# A nanobody against phosphoribosylaminoimidazole synthetase

The starting design is a nanobody (VHH) that sits across two neighbouring surfaces of phosphoribosylaminoimidazole synthetase from Bacillota, one acidic and one largely aromatic. All structures and binding outcomes here are computer predictions, not measurements.

Target, possibly one domain of the protein: MRVKCIAINGQGLNKFTLNNLGDAVKSEYPLKKNVVYTIYGQHIYKNVLSYLIIGTYESLPSWYPAELFEVVDYQVYLEWYYSYEPSSVISALWGYKEMVLTENHHDDLIERTDEAIEVFLKRKKEIDEFIEYT

Starting design: QVQLVESGGGLVQPGGSLRLSCAASGRDFSKRSINWVRQPPGKGLEWVSGIDYKDGTPTYADSVEGRFTIIRDNDKKMVYLQMTSLKTEDTAVYYCAKGVPTDYYPYFFYEGQGTQVTVSS

Residues are numbered sequentially along each chain, not by an antibody scheme. On the acidic side, binder Arg27, Arg32 and Lys98 form salt bridges with target Glu103, Asp108 and Asp107, respectively, while binder Ser33 hydrogen-bonds to target Glu111. On the aromatic side, the third binding loop, CDR3, lays several rings against target residues including Tyr29, His43, Tyr45 and Trp63.

Each candidate is compared with the parent, the best design up to that point. Substitutions are always in the binder.

## CDR3 and its base

Q: What happens with p.Tyr107Gly in CDR3?

A: Predicted binding is essentially unchanged. Tyr107 rests against target Leu21 and Trp63, whereas glycine only grazes target Ile110. The contacts do not explain why losing a whole ring costs so little. The starting design remains the parent.

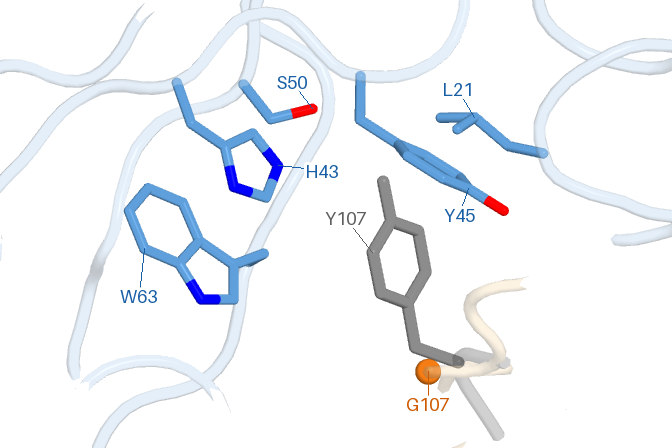
p.Tyr107Gly, with the old side chain in gray, the new residue in orange and target Leu21, His43, Tyr45, Ser50 and Trp63 in blue. Dashes in these pictures mark polar contacts in a single prediction; the discussion ignores those that don't recur across predictions.

Q: How does p.Lys98Glu, at the base of CDR3, fare?

A: It is predicted to impair binding severely. Lys98 lies against target Asp107 and forms a salt bridge with it, while the candidate cannot be placed reliably on the target. Reversing the charge probably turns attraction into repulsion.

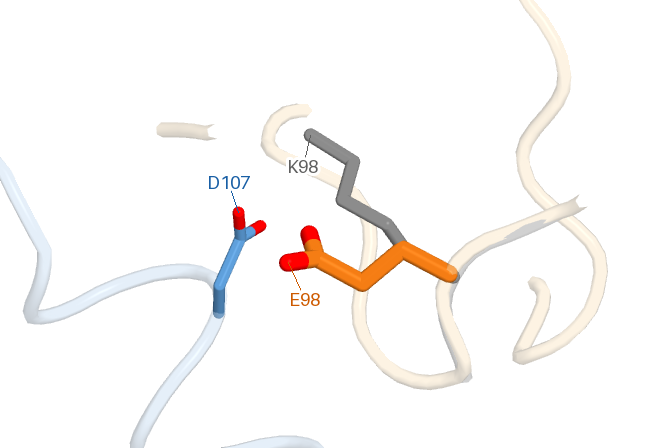
p.Lys98Glu, laid onto the parent's pose, beside target Asp107.

Q: What does p.Tyr110Ile do at the far end of CDR3?

A: The predicted effect is neutral, and tyrosine stays. Both residues pack against target Lys46 and make backbone hydrogen bonds to target Tyr45 and Lys46. Such bonds need no ring, and a branched hydrophobic side chain apparently supplies enough packing.

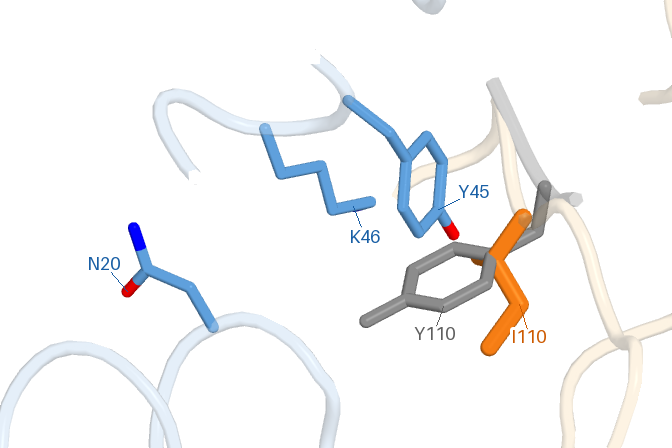
p.Tyr110Ile with target Asn20, Tyr45 and Lys46.

## CDR1 and CDR3 across both surfaces

Q: Does p.Asp28Glu in the first loop, CDR1, make a difference?

A: The modelled interaction stays about as strong. Glutamate, one carbon longer, still touches target Asn104 but loses aspartate's hydrogen bond to it. Elsewhere, binder Tyr107 gains a hydrogen bond to target His43, which may compensate. The parent keeps Asp28.

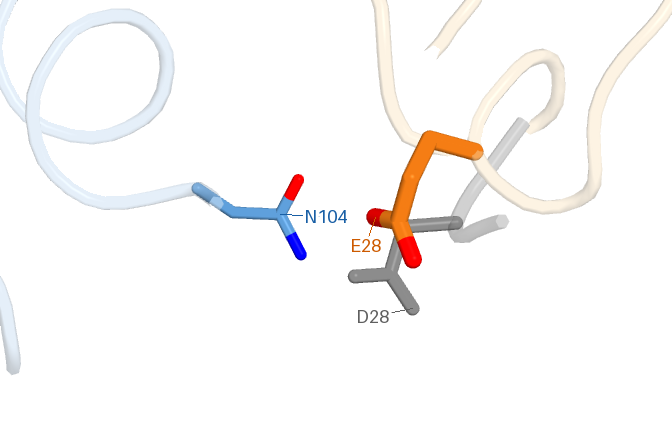
p.Asp28Glu next to target Asn104.

Q: What follows from p.Tyr105Asn in the middle of CDR3?

A: This candidate is a comparable predicted binder and is not adopted. Tyrosine's packing against target Tyr29 and Tyr64 gives way to faint contacts with those two and with target Ala24, Ser62 and Trp63. The ring seems to contribute little overall.

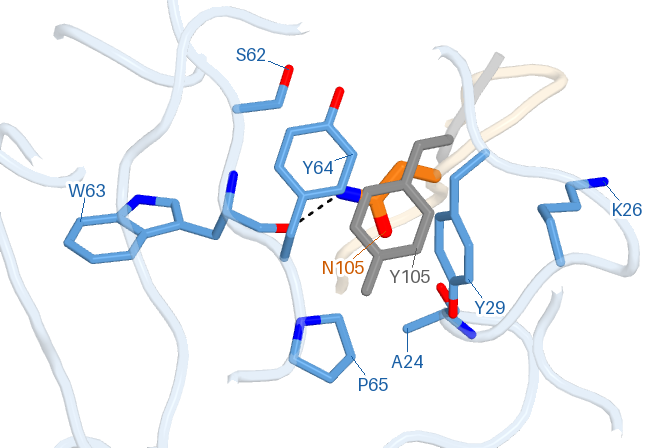
p.Tyr105Asn among target Ala24, Lys26, Tyr29, Ser62, Trp63, Tyr64 and Pro65.

Q: What is the effect of p.Ser33Thr in CDR1?

A: It is predicted to improve binding. Threonine preserves serine's backbone and side-chain hydrogen bonds to target Glu111, and binder Val100 now packs against that same helix residue. The added methyl group may steady the local conformation while leaving the hydroxyl available. This candidate becomes the parent.

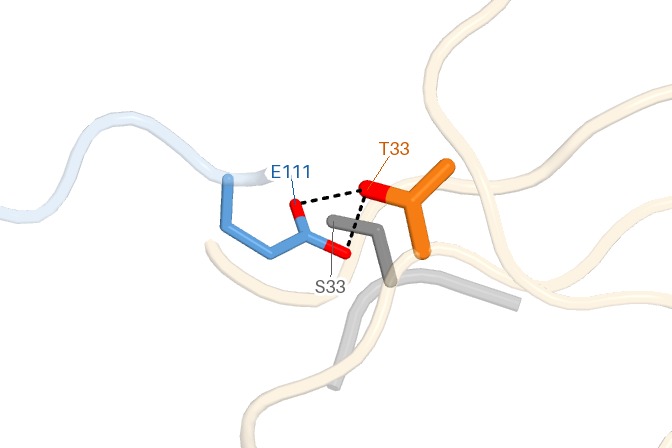
p.Ser33Thr facing target Glu111.

Q: How does the neighbouring p.Arg32Lys compare?

A: The modelled interaction gets much weaker. In this parent, Arg32 forms salt bridges with target Asp107 and Asp108 and also packs against the former. Lysine keeps the bridges but loses the packing, suggesting that arginine's broad, flat guanidinium group offers something that charge alone cannot.

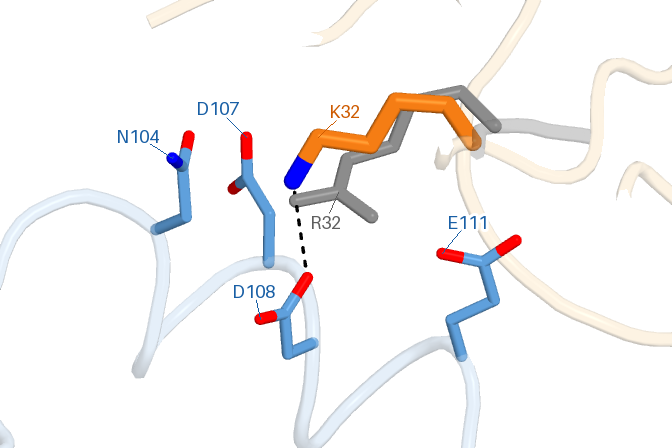
p.Arg32Lys with target Asn104, Asp107, Asp108 and Glu111.

Q: What comes of p.Thr102Tyr in CDR3?

A: Predicted binding hardly moves, so threonine remains. It has no lasting contact with the target, and the larger tyrosine merely brushes target Ile110 and Arg112, probably burying too little surface to matter.

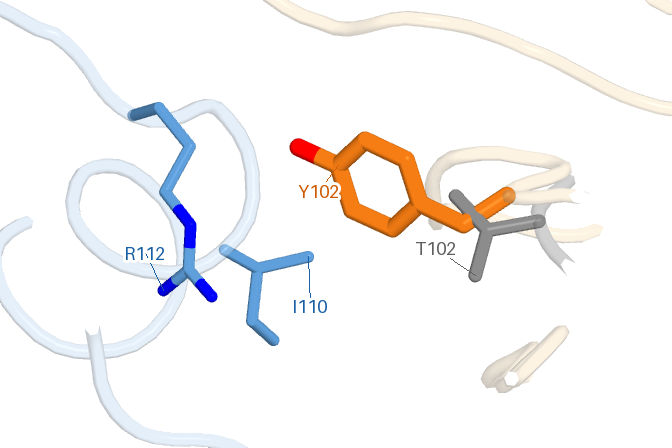
p.Thr102Tyr near target Ile110 and Arg112.

Q: What if the base of CDR3 carries p.Lys98Asn?

A: The predicted effect is strongly negative. Short, uncharged asparagine loses the salt bridge to target Asp107 and finds no stable partner. Binder Arg32 also loses its bridge to that aspartate, though it gains packing against target Glu111. Binder Val100 leaves that glutamate, and binder Gln1 loses its backbone hydrogen bond to target Glu103. Since both neutral and acidic replacements fare badly, lysine's charge and reach appear to matter.

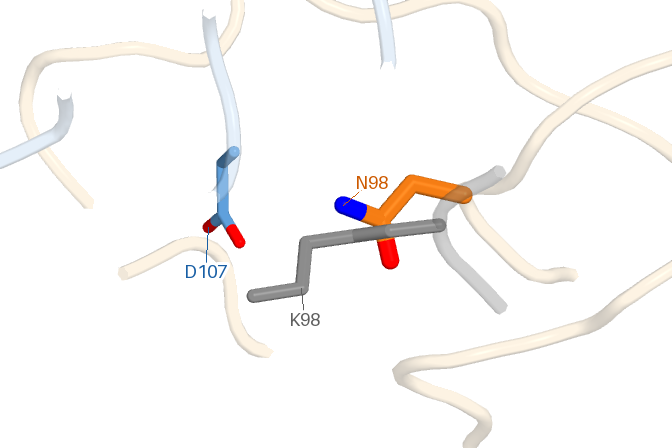
p.Lys98Asn beside target Asp107.

## CDR3 on the aromatic surface

Q: How does the complex respond to p.Pro106Asn?

A: Its predicted stability is about the same. Proline's packing against target Tyr29 is exchanged for a backbone hydrogen bond to target Asp23 in the same loop, apparently an even trade. The parent is unchanged.

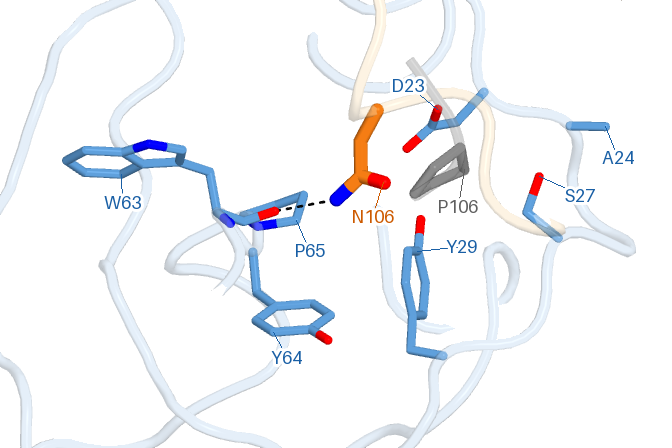
p.Pro106Asn with target Asp23, Ala24, Ser27, Tyr29, Trp63, Tyr64 and Pro65.

Q: What does adding a hydroxyl through p.Phe109Tyr do?

A: It is predicted to stabilize the complex. In the parent, phenylalanine sits against target His43, Tyr45 and Ile110. Tyrosine keeps these and also reaches target Ile90 and His106. The slightly longer side chain probably fits better between the target's strand and helix, where histidines offer polar company for a hydroxyl. Tyr109 is carried forward with Thr33.

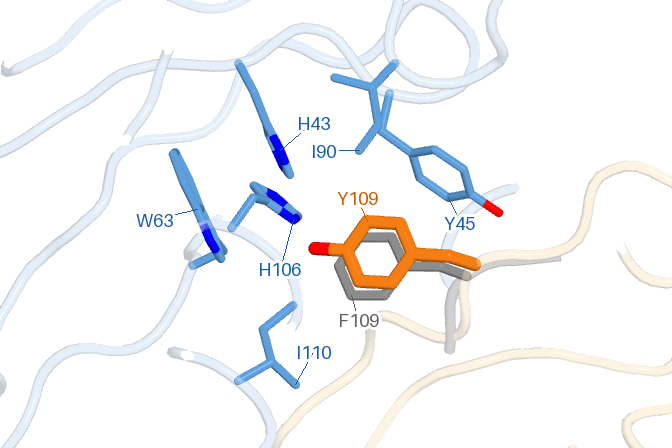
p.Phe109Tyr among target His43, Tyr45, Trp63, Ile90, His106 and Ile110.

## CDR1 and CDR2 around the acidic helix

Q: How does p.Asp28Tyr fare in CDR1?

A: This candidate is a far poorer predicted binder. Asp28 only skims target Asn104 in this parent, whereas tyrosine presses against target Glu103 and Asn104. Binder Arg27 gains a salt bridge to target Glu103, but binder framework residue Leu45 loses its main-chain hydrogen bond with target Asp23. Because glutamate is tolerated here, the ring's bulk or the missing negative charge may be responsible.

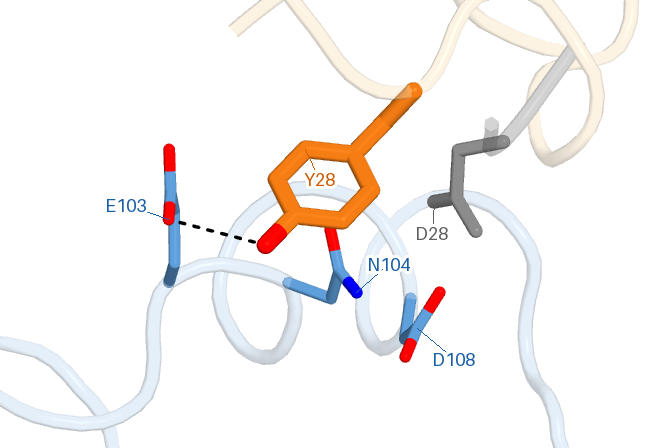
p.Asp28Tyr with target Glu103, Asn104 and Asp108.

Q: What happens with p.Thr57Tyr in the second loop, CDR2?

A: No real change in binding is predicted, and threonine is retained. Neither residue makes a persistent contact with the target, so the added ring presumably has nothing to engage.

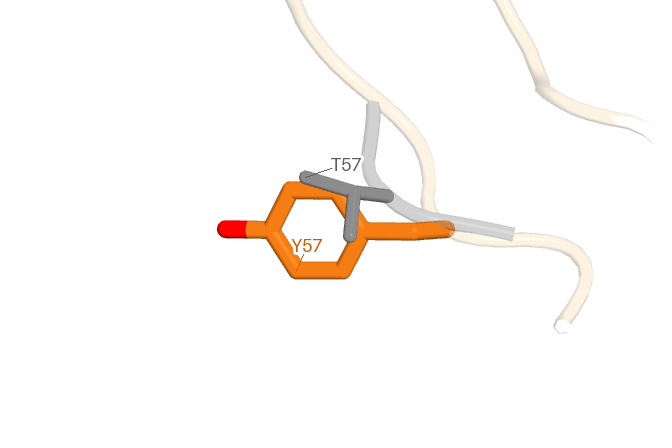
p.Thr57Tyr, with no target residue near enough to draw.

Q: And p.Lys54Arg in the same loop?

A: The predicted effect is negative. Lysine just reaches target Glu111, while arginine hydrogen-bonds to its backbone. Meanwhile, the main-chain bond between binder Leu45 and target Asp23 disappears, a distant loss that may outweigh the local gain.

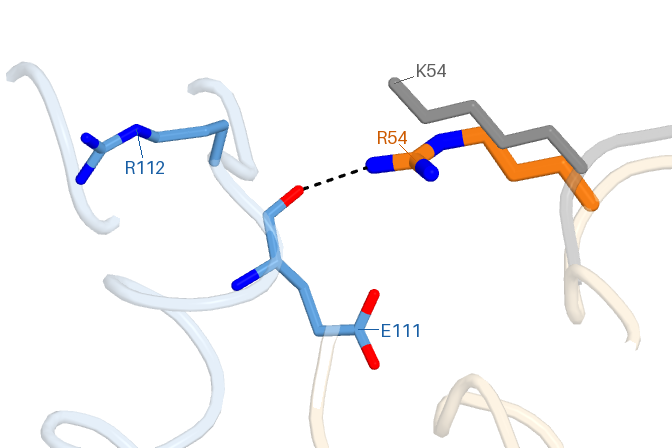
p.Lys54Arg beside target Glu111 and Arg112.

## Target loops and the acidic helix

Q: What is the result of p.Tyr110Asp in CDR3?

A: It is predicted to destabilize the complex greatly. Tyrosine's backbone hydrogen bond to target Tyr45 and packing against target Lys46 vanish, aspartate only grazes target Val89, and the nanobody shifts position. Binder Gln1, Arg32 and Leu45 lose their bonds to target Glu103, Asp107 and Asp23, respectively. New contacts, including a salt bridge from the binder's own Glu111 to target Lys46, do not compensate. Given that isoleucine is tolerated, nonpolar bulk here probably holds the backbone in place.

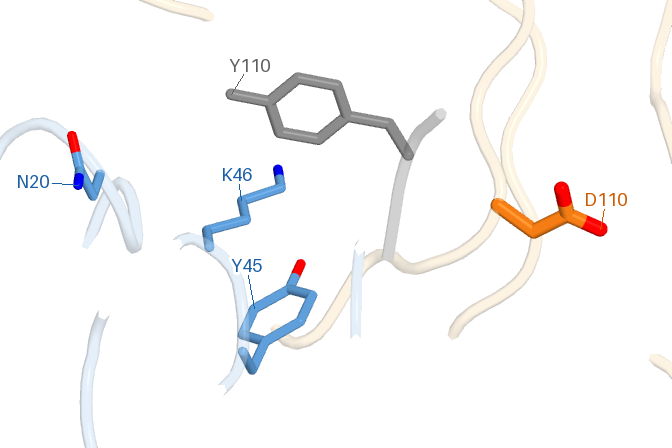
p.Tyr110Asp with target Asn20, Tyr45 and Lys46.

Q: What does p.Arg32Tyr do in CDR1?

A: The modelled interaction gets far weaker. Arginine packs against target Asp107 and bridges to both it and target Asp108, whereas the candidate has no dependable docked arrangement. With the lysine result, this suggests that the site needs both a flat group and a positive charge.

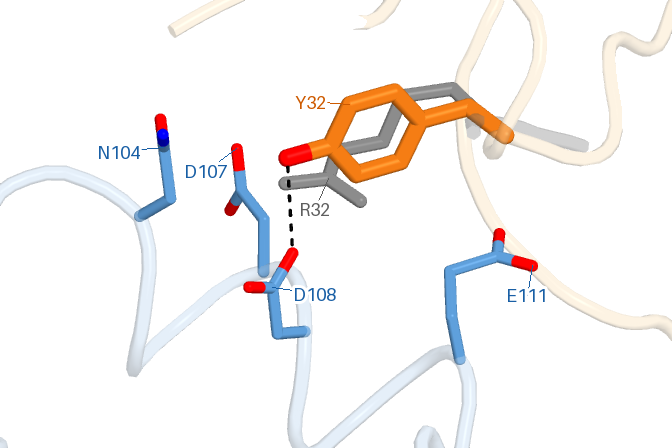
p.Arg32Tyr with target Asn104, Asp107, Asp108 and Glu111.

Q: How does p.Pro106Asn fare in the parent carrying Thr33 and Tyr109?

A: The predicted effect is positive, and the substitution is kept. Here proline rests on target Ala24, while asparagine lightly touches target Leu21 and Gly22, and binder Arg27 gains a salt bridge to target Glu103. The local contacts do not explain the gain. Releasing proline's backbone constraint may let the nanobody settle differently once Tyr109, absent from the earlier neutral comparison, is present.

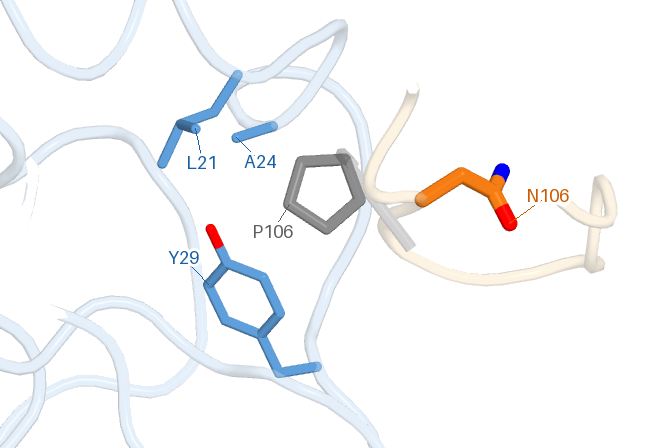
p.Pro106Asn near target Leu21, Ala24 and Tyr29.

## The whole interface

The best design in the series carries p.Ser33Thr/p.Pro106Asn/p.Phe109Tyr. It is a far better predicted binder than the starting design, and its interface is modelled with confidence.

Final design: QVQLVESGGGLVQPGGSLRLSCAASGRDFSKRTINWVRQPPGKGLEWVSGIDYKDGTPTYADSVEGRFTIIRDNDKKMVYLQMTSLKTEDTAVYYCAKGVPTDYYNYFYYEGQGTQVTVSS

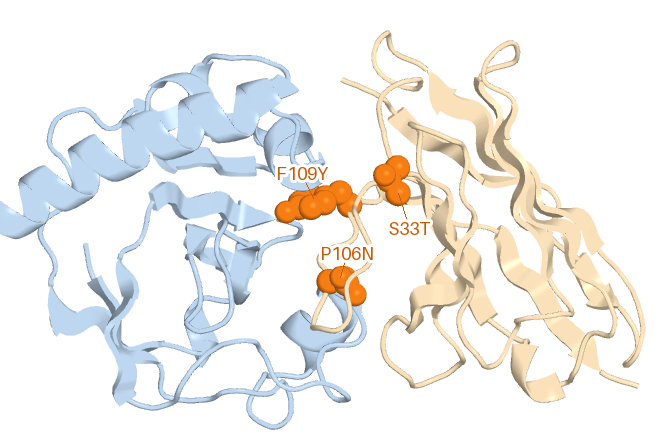
The final complex, with the target in pale blue, the binder in pale orange and the side chains that differ from the start as orange spheres.

Along the acidic helix, the predictions favor binder Arg32 and Lys98 against target Asp107, with the arginine also reaching target Asp108. They prefer threonine to serine at binder position 33, facing target Glu111.

On the aromatic surface, they favor binder Tyr109, which in the final model hydrogen-bonds to target His43 and packs among target Tyr45, Ile90, His106 and Ile110. Binder position 110 suits a large side chain with nonpolar surface, tyrosine or isoleucine, beside target Lys46. Asparagine at binder position 106 is favored only in the design that has Tyr109. Removing the binder's ring at 105 or 107, or adding one at 57 or 102, changes little.

The predictions argue against removing the binder's positive charge at 98, replacing Arg32 even with lysine, and placing aspartate at 110, tyrosine at 28 or arginine at 54. They favor small adjustments of fit that leave both the salt bridges and the backbone hydrogen bonds intact.